# Designing an antibody against Immunity protein 50

The target is Immunity protein 50, possibly a single domain of it, and the binder is an antibody Fv.

Target sequence: MILEFNELPWSDATLVAVSVDRSNPGNQDEVVVHVRWPDGRNEQVTFVECRGARLALNFGVLGEDTIERAYVDDGSEVLADCRQRWAASGVLLPELQCFRIETCTTGSSLDILAMSWQVDPQ

Starting design: VH: EVKLEESGGGLVQPGGSMKLSCAASGFKFNRHSINWVRQSPEKGLEWVAEIKSRTRNYAIYYAESVKERFTILRDDSKSSVYLQMNSLRAEDTGIYYCSRWPLGYSSNKEDLVPVWGAGTTVTVSS VL: DIQMTQSPTSLSASVGETVTITCRTSENIFTYLTWYQQKQGKSPQVLVYNADYLQDGVPSRFSGSGSGTQYSLKINSLQPEDFGTYYCQHYGKYPYTFGGGTKLEIK

Backbone model:
């Protein structure tokens, strides 16, 4: 059975960190989101073969940054724009999706354009 | 076909050294952690070491029983993992398997499929 | 270390019976558990991973269940090829550990 991104236990999870390694561009274009799930597990959600990311991060609030929701955004304008730019270069990206994460404590949002994702246990 | 093949086992005296190899094929090797597991009649199945993928900065973990004697290494360009075993003891005797264990979750179902090799035998005996 | 307690340690059953093997863990392993079957002289073969996901090619008479610290492998309608040794193994935290095994023999 394939587990869908939206079925992960995002509600009441904590956004712990976001990391991006730019040392190997084009070969390893990844965004890593560090999450503590409601059951206390610390895991990494890795977005693979990324084509873009927009991070709107808010700071200055004392407390853990709780995830309100995370989902595949089928209607994302960021995704549509990205596909259009690549199509102009003759490259179709049918597997590319936009993954959106929204937090309630700080009101931060992440839009990550990636071909696939995986969860790596600690 | 997803496959792991171990080699390099044999007979070695206590205090000796040996290097095991694990060759992978049929999957995107650089995205996966690889583990060594050994099996003996006395201790059963025992996890030995893990080396993580590049995304996890090639982090390495060892069982306490082998720490500082064994070294795990990987070469993504050759789709291979190695286990250098030094200062070998009788209790290190067993069948050594390399394996790819399932990720927690993945958008690709083939990444959730565990894979084991057939094993290579190490005998530490005077 | 997380202790993995398999029960029973051995089990005799007849073809056509249904059996259940359990694995208890000393800590929560968050369903990060795999069941193996091992035939004499062969490497362990995966039956069920992540507690309840059936490996491709494994007969549907095998099923896994459980959460937290209690997990089970159920084999419906035993067949002659199901006799062997079964192990549970967790990968929830370091070090990873295995159960002691359950030998399933023909009655």
């Amino acid at each position: 059975m394939i587990l869908e991104f939206n079925e992960l236990p995002w509600s009441d999870a904590t956004l712990v960190a976001v990391s991006v390694d730019r040392s190997n561009p084009g070969n390893q274009d990844e965004v890593v989101v560090h999450v503590r799930w409601p059951d206390g597990r610390n895991e990494q959600v890795t977005f693979v073969e990324c084509r873009g990311a927009r991070l709107a991060l808010n700071f200055g609030v004392l407390g853990e940054d709780t995830i309100e929701r995370a989902y595949v955004d089928d209607g994302s304008e960021v995704l549509a724009d990205c596909r259009q730019r690549w199509a102009a270069s003759g490259v179709l990206l049918p597997e590319l999706q936009c993954f959106r994460i929204e937090t309630c404590t700080t009101g931060s949002s992440l839009d990550i354009l990636a071909m696939s994702w995986q969860v790596d246990p600690q | 076909e997803v496959k792991l093949e171990e080699s390099g086992g044999g007979l070695v005296q206590p205090g000796g050294s040996m290097k095991l190899s694990c060759a992978a094929s049929g999957f995107k090797f650089n995205r996966h952690s690889i583990n060594w597991v050994r099996q003996s009649p006395e201790k059963g199945l025992e996890w030995v070491a893990e080396i993580k993928s590049r995304t996890r900065n090639y982090a390495i973990y060892y069982a306490e029983s082998v720490k500082e004697r064994f070294t795990i290494l990987r070469d993504d360009s050759k789709s291979s993992v190695y286990l250098q075993m030094n200062s070998l003891r009788a209790e290190d005797t067993g069948i050594y398997y390399c394996s790819r264990w399932p990720l927690g979750y993945s958008s690709n179902k083939e990444d959730l499929v565990p894979v084991w090799g057939a094993g290579t035998t190490v005998t530490v005996s005077s | 270390d997380i202790q993995m307690t398999q029960s029973p340690t051995s089990l005799s059953a007849s073809v056509g019976e249904t059996v259940t093997i359990t694995c208890r863990t000393s800590e929560n392993i968050f369903t990060y558990l795999t069941w193996y079957q091992q035939k004499q002289g062969k490497s362990p073969q995966v039956l069920v991973y992540n507690a309840d996901y059936l490996q491709d090619g494994v007969p549907s008479r095998f099923s896994g269940s459980g959460s937290g610290t209690q997990y089970s492998l159920k084999i419906n309608s035993l067949q002659p090829e199901d006799f062997g040794t079964y192990y549970c193994q967790h990968y929830g935290k370091y070090p990873y550990t295995f159960g002691g095994g359950t030998k399933l023999e023909i009655k």

The site combines strand residues, including Glu43, Gln44 and the stretch from Ser116 to Pro121, with loops such as the N-terminus. Binder residues carry H: (heavy) or L: (light), target residues have no prefix, and numbering is sequential along each chain. All structures and binding outcomes here are computed predictions, not measurements. Each step is compared with the reference, the best design so far.

## The C-terminal strand and its neighbours

Problem 1. H:Leu103 in CDR-H3 rests against Gln118. Does H:L103K weaken or strengthen the grip?

Solution. Neither: the predicted grip is essentially unchanged, and the reference stays. Lysine only grazes Gln118 through Pro121, while H:Arg56 trades its hydrogen bond to Pro121 for a salt bridge with Asp120. The leucine contact appears dispensable.

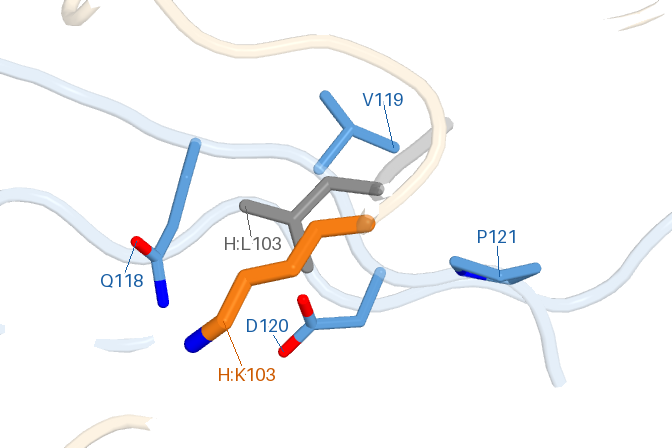
H:L103K beside Gln118 through Pro121, with the old side chain gray, the new one orange and target residues blue. Throughout, dashed lines are the polar contacts of just the one model drawn; a bond that most other predictions lack is treated as absent in the text.

Problem 2. H:Lys52 in CDR-H2 brushes Pro121. Imagine a version differing only by H:K52P: how would its affinity compare?

Solution. Predicted affinity is lower than the reference, and no reliable pose emerges. So faint a contact hardly explains this; proline may distort the loop by restricting its backbone.

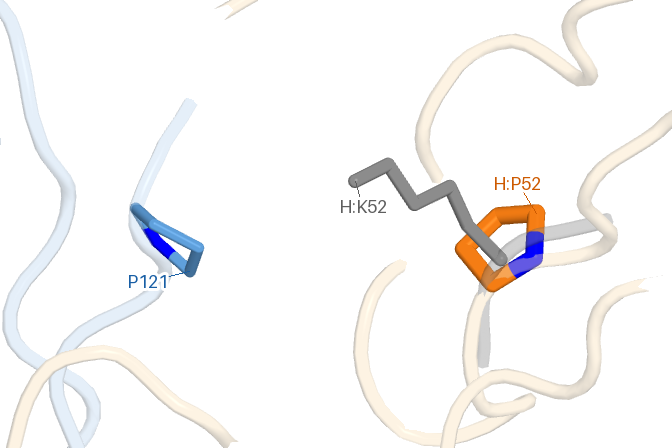
H:K52P near Pro121.

Problem 3. H:Ser107 lies against Trp117 and hydrogen-bonds to its backbone through both main chain and side chain. Is H:S107W tolerated without loss of affinity?

Solution. No, much of the predicted affinity is lost, and the binder cannot be placed with confidence. Tryptophan probably crowds a spot where a small hydroxyl helps CDR-H3 pair with the target strand.

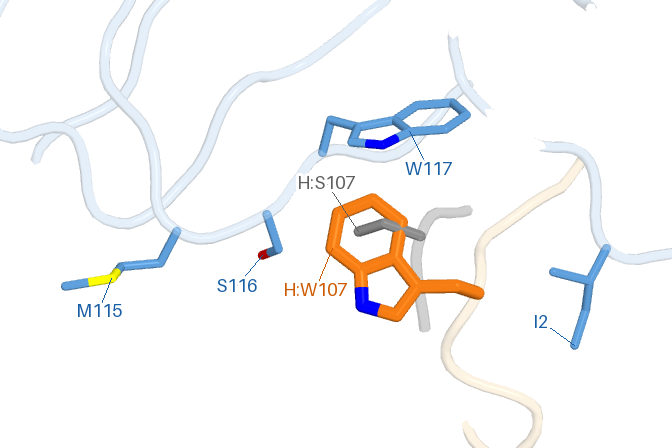
H:S107W with Ile2, Met115, Ser116 and Trp117.

Problem 4. L:Phe30 in CDR-L1 leans on Asp39 and Arg41. Rank L:F30Y against the reference: which binds more strongly?

Solution. They look equivalent in the prediction, so phenylalanine stays. Tyrosine keeps the same partners, and its added hydroxyl seems to contribute little.

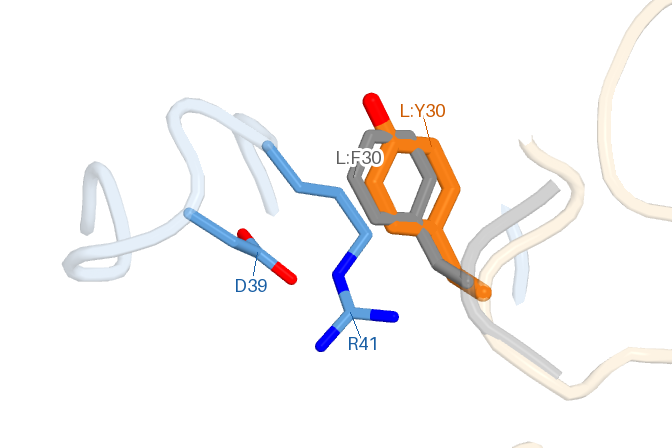
L:F30Y beside Asp39 and Arg41.

## Around Gln44, Pro121 and Trp117

Problem 5. H:His32 has no lasting target contact, while H:Arg56 hydrogen-bonds to Gln44 and the Pro121 backbone. Is H:H32F + H:R56H bad news for binding?

Solution. No, good news: predicted binding rises, and this becomes the reference. H:His56 packs and hydrogen-bonds with both Gln44 and Asp120, whereas H:Phe32 still has no steady partner. Nearby, H:Arg54 and H:Thr55 gain contacts with Asn24 and Gln28 respectively, though H:Arg31 loses its salt bridge to Glu49. This step alone cannot divide the credit between the substitutions.

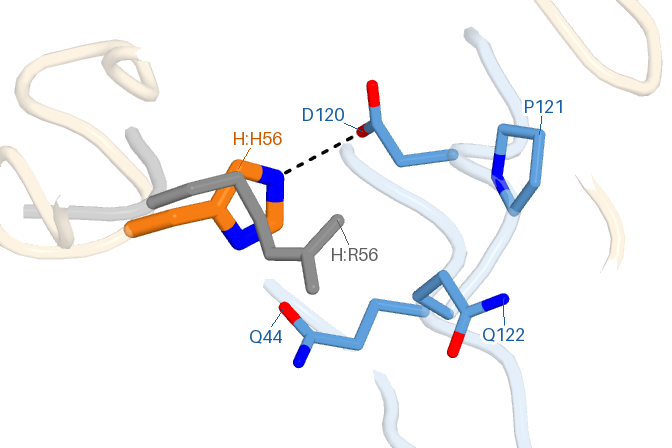
H:R56H with Gln44, Asp120, Pro121 and Gln122.

Problem 6. L:Tyr91 in CDR-L3 only skims Pro121. Does L:Y91D loosen or tighten the grip?

Solution. It loosens the predicted grip greatly, leaving no trustworthy pose. The target contact is too slight to account for that. The ring may support neighbouring binder loops in a way that a short, charged side chain cannot.

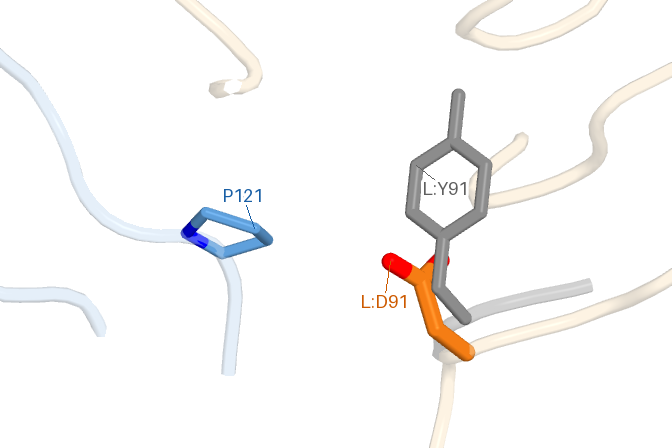
L:Y91D near Pro121.

Problem 7. H:Ser107 still pairs with Trp117. Picture the reference with H:S107D alone: how would affinity compare?

Solution. Expected affinity is lower. Aspartate touches Ser116 and Trp117 and still bonds to the Trp117 backbone, but the bond between the main chains disappears. Together with step 3, this suggests that the strand pairing needs a small, neutral side chain.

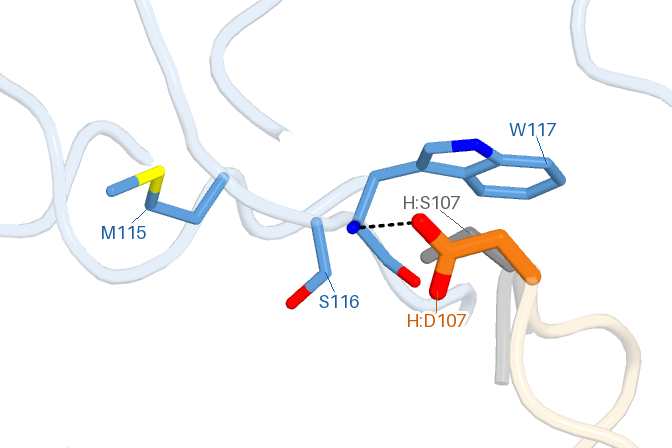
H:S107D with Met115, Ser116 and Trp117.

Problem 8. H:Tyr105 nestles among Leu3, Leu8, Trp117 and Val119, and the L:Gly92 backbone hydrogen-bonds to Gln122. Is H:Y105L + L:G92W tolerated?

Solution. No, predicted affinity falls. Leucine keeps Leu3 and Val119, including the backbone bond to the latter, but misses Leu8 and Trp117. L:Trp92 meets Arg41, and the Gln122 bond is gone. An underfilled hydrophobic pocket is plausible, though either substitution could be responsible.

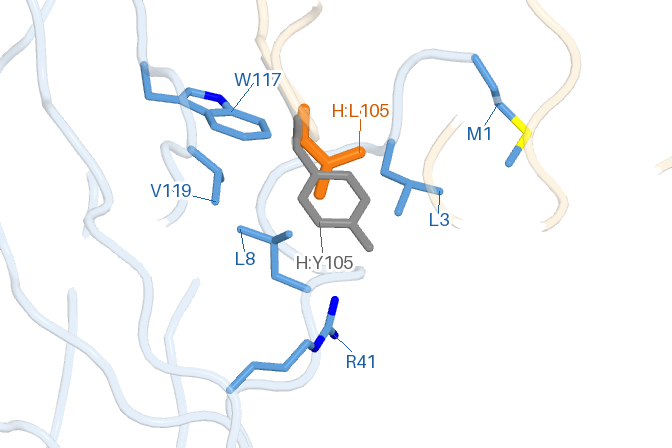
H:Y105L with Leu3, Leu8, Trp117 and Val119.

## Glu43, Val119 and the surrounding surface

Problem 9. H:Gly104 makes a main-chain hydrogen bond with Val119. Which binds more strongly, H:G104T or the reference?

Solution. The variant is predicted to be far stronger and becomes the reference. Threonine keeps that bond while packing against Glu43 and hydrogen-bonding to it. H:Tyr105 now also reaches Pro9 and Trp37, and H:Leu103 reaches Asp120. The hydroxyl suits a carboxylate partner, and the branched side chain probably steadies the loop in a strand-like shape.

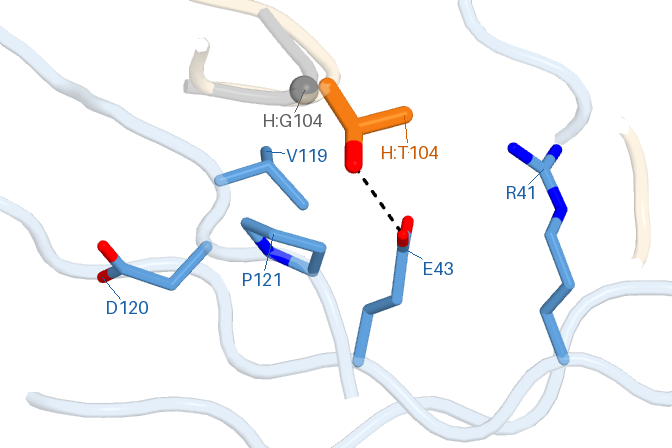
H:G104T with Arg41, Glu43 and Val119.

Problem 10. H:His56 engages Gln44 and Asp120. Is the reversal H:H56R bad news for binding?

Solution. No, the predicted effect is neutral, and histidine stays. Arginine holds Gln44 but not Asp120, and CDR-H2 loses hydrogen bonds to Ser23 and Gln28. Histidine is therefore not essential in this background. H:Phe32 may have contributed in step 5, although no direct contact explains how.

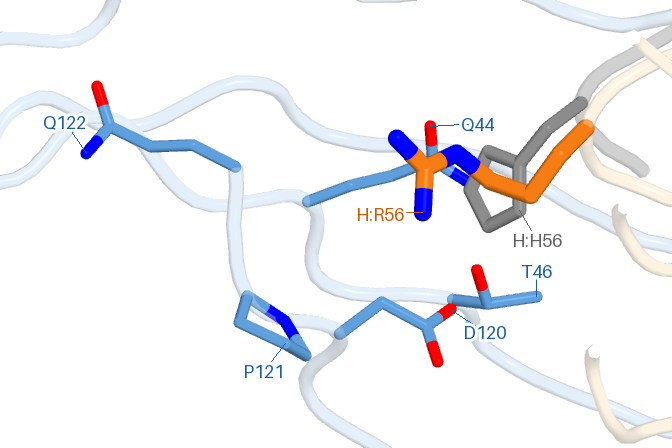
H:H56R with Gln44, Thr46 and Asp120.

Problem 11. H:Tyr105 now sits among Leu3, Leu8, Pro9, Trp37, Trp117 and Val119, and hydrogen-bonds to Arg41. Does H:Y105D strengthen or weaken the grip?

Solution. It weakens the modelled grip sharply, and no dependable pose is found. Aspartate would likely leave the pocket largely empty and put a charge among nonpolar side chains.

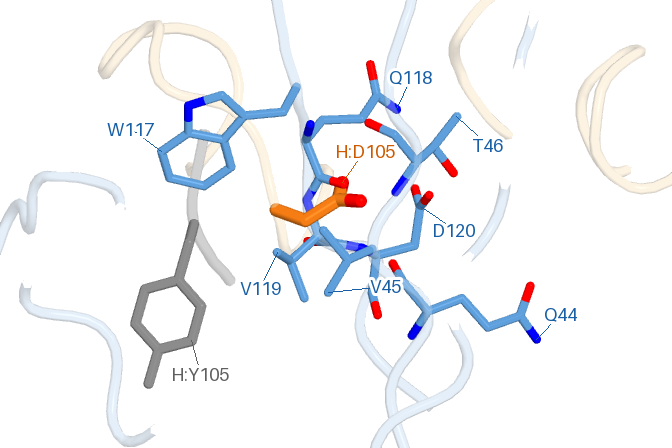
H:Y105D laid onto the earlier design's pose, with Gln44 through Thr46 and Trp117 through Asp120.

Problem 12. H:Ser106 lightly touches Leu3, Trp117 and Gln118, and L:Phe30 rests on Arg41. Suppose only H:S106G + L:F30L is introduced: how would affinity compare?

Solution. Predicted affinity is comparable, so neither substitution is kept. Both new residues retain their predecessors' contacts, while H:Thr55 shifts its hydrogen bonds from Gln28 and Glu30 to Gln44. Neither the serine hydroxyl nor the aromatic ring seems necessary.

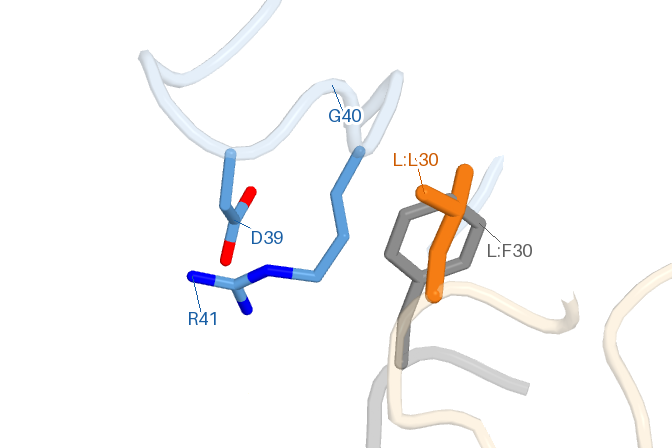
L:F30L beside Asp39, Gly40 and Arg41.

Problem 13. H:Pro102 grazes Pro121, and H:Thr104 bonds to Glu43 and the Val119 backbone. Is H:P102A + H:T104L tolerated without loss of affinity?

Solution. No, the predicted loss is large. Alanine still grazes Pro121. Leucine keeps the backbone bond and touches Glu43 and Val119 through Pro121, but cannot hydrogen-bond to Glu43. H:Tyr105 also loses Pro9, Trp37 and Arg41. Extra bulk may unseat the tyrosine, or removing proline may loosen the loop; the pair does not separate these effects.

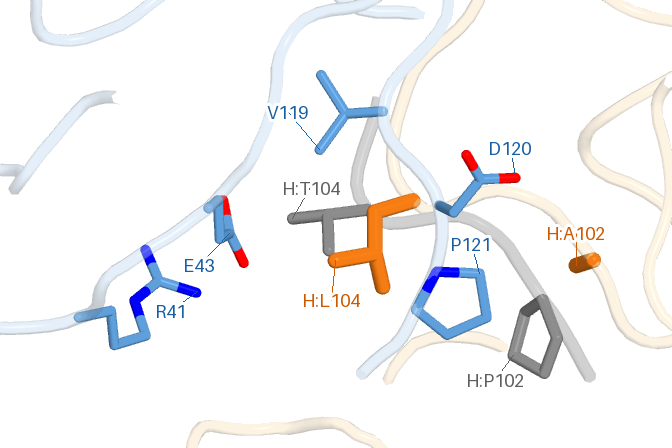
H:T104L + H:P102A with Arg41, Glu43 and Val119 through Pro121.

## The polar flanks and the Trp117 pocket

Problem 14. H:Thr55 hydrogen-bonds to Gln28 and Glu30, while L:Tyr32 lies against Arg41 and Pro121 and bonds to Glu43. How does H:T55K + L:Y32Q rank against the reference?

Solution. The reference is predicted to bind far more strongly, and the variant has no convincing pose. Lysine may be too long for threonine's place despite the nearby acid, and glutamine lacks tyrosine's broad ring. Either could explain the loss.

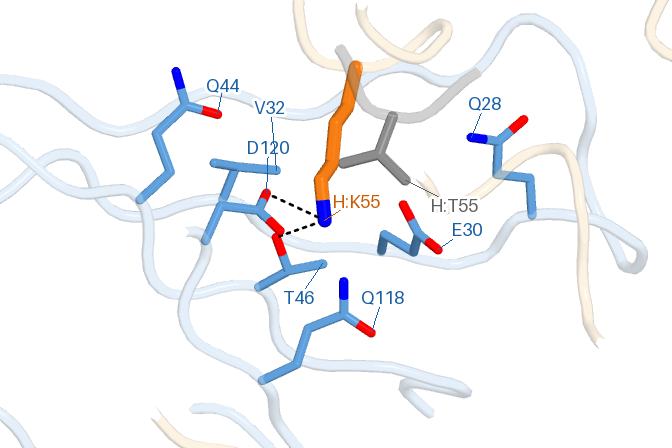
H:T55K with Gln28, Glu30, Gln44 and Thr46.

Problem 15. H:Tyr105 still fills its pocket and bonds to Arg41. Is H:Y105I bad news for binding?

Solution. Yes, predicted binding suffers badly. Isoleucine keeps Leu3, Trp117 and Val119, along with the backbone bond, but loses Leu8, Pro9, Trp37 and Arg41. Hydrophobicity alone seems insufficient: leucine, aspartate and isoleucine all lack tyrosine's reach and hydroxyl.

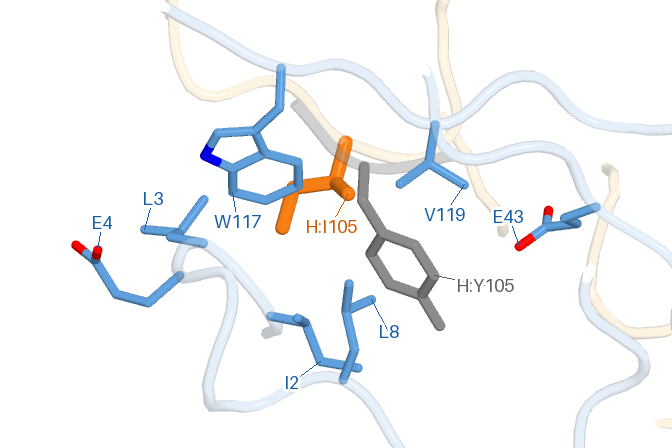
H:Y105I with Leu3, Leu8, Trp117 and Val119.

Problem 16. H:Ser53 in CDR-H2 has no consistent target contact. Does H:S53Y weaken or strengthen the grip?

Solution. It strengthens the predicted grip and becomes the reference. Tyrosine hydrogen-bonds to Gln118 and Asp120 and packs against the latter. Its length probably spans a gap that serine cannot, bringing a hydroxyl to these polar side chains.

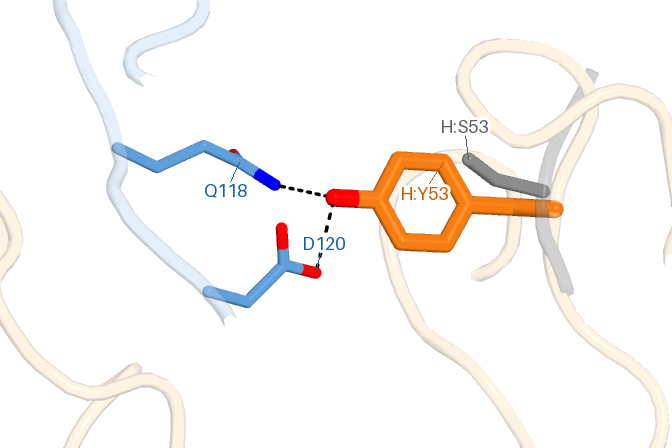
H:S53Y beside Gln118 and Asp120.

## What this target wants from a binder

The best design carries H:H32F + H:S53Y + H:R56H + H:G104T. It has a confidently modelled interface and is predicted to bind far better than the start.

Final design: VH: EVKLEESGGGLVQPGGSMKLSCAASGFKFNRFSINWVRQSPEKGLEWVAEIKYRTHNYAIYYAESVKERFTILRDDSKSSVYLQMNSLRAEDTGIYYCSRWPLTYSSNKEDLVPVWGAGTTVTVSS VL: DIQMTQSPTSLSASVGETVTITCRTSENIFTYLTWYQQKQGKSPQVLVYNADYLQDGVPSRFSGSGSGTQYSLKINSLQPEDFGTYYCQHYGKYPYTFGGGTKLEIK

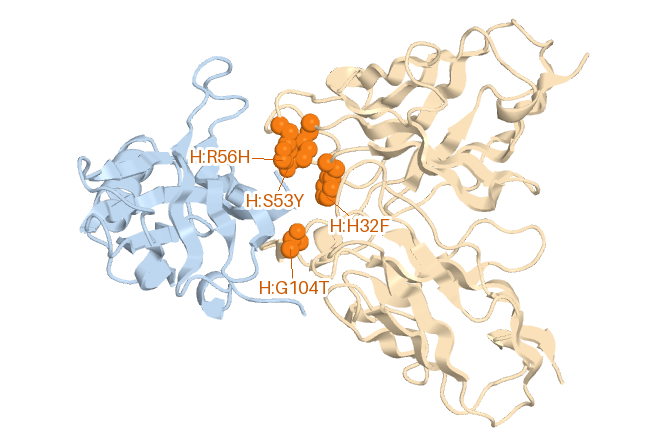
The whole final complex, with the target pale blue, the binder pale orange and side chains that differ from the start as orange spheres.

The predictions favor a CDR-H3 that pairs backbone to backbone with Trp117 and Val119. Along it, they favor threonine at H:104 to bond with Glu43, tyrosine at H:105 to fill the hydrophobic pocket and reach Arg41, and a small, neutral serine at H:107.

Around that core, they favor hydrogen-bonding side chains, notably tyrosine at H:53 for Gln118 and Asp120. H:Thr55 and L:Tyr32 look worth keeping, though they were only changed together. Positions H:56, H:103, H:106 and L:30 appear more forgiving of the replacements tried.

The predictions argue against shrinking H:Tyr105, adding bulk or negative charge at H:107, and combining leucine at H:104 with the loss of H:Pro102. They also disfavor proline at H:52 and aspartate at L:91, positions that seem to matter despite their slight contact with the target.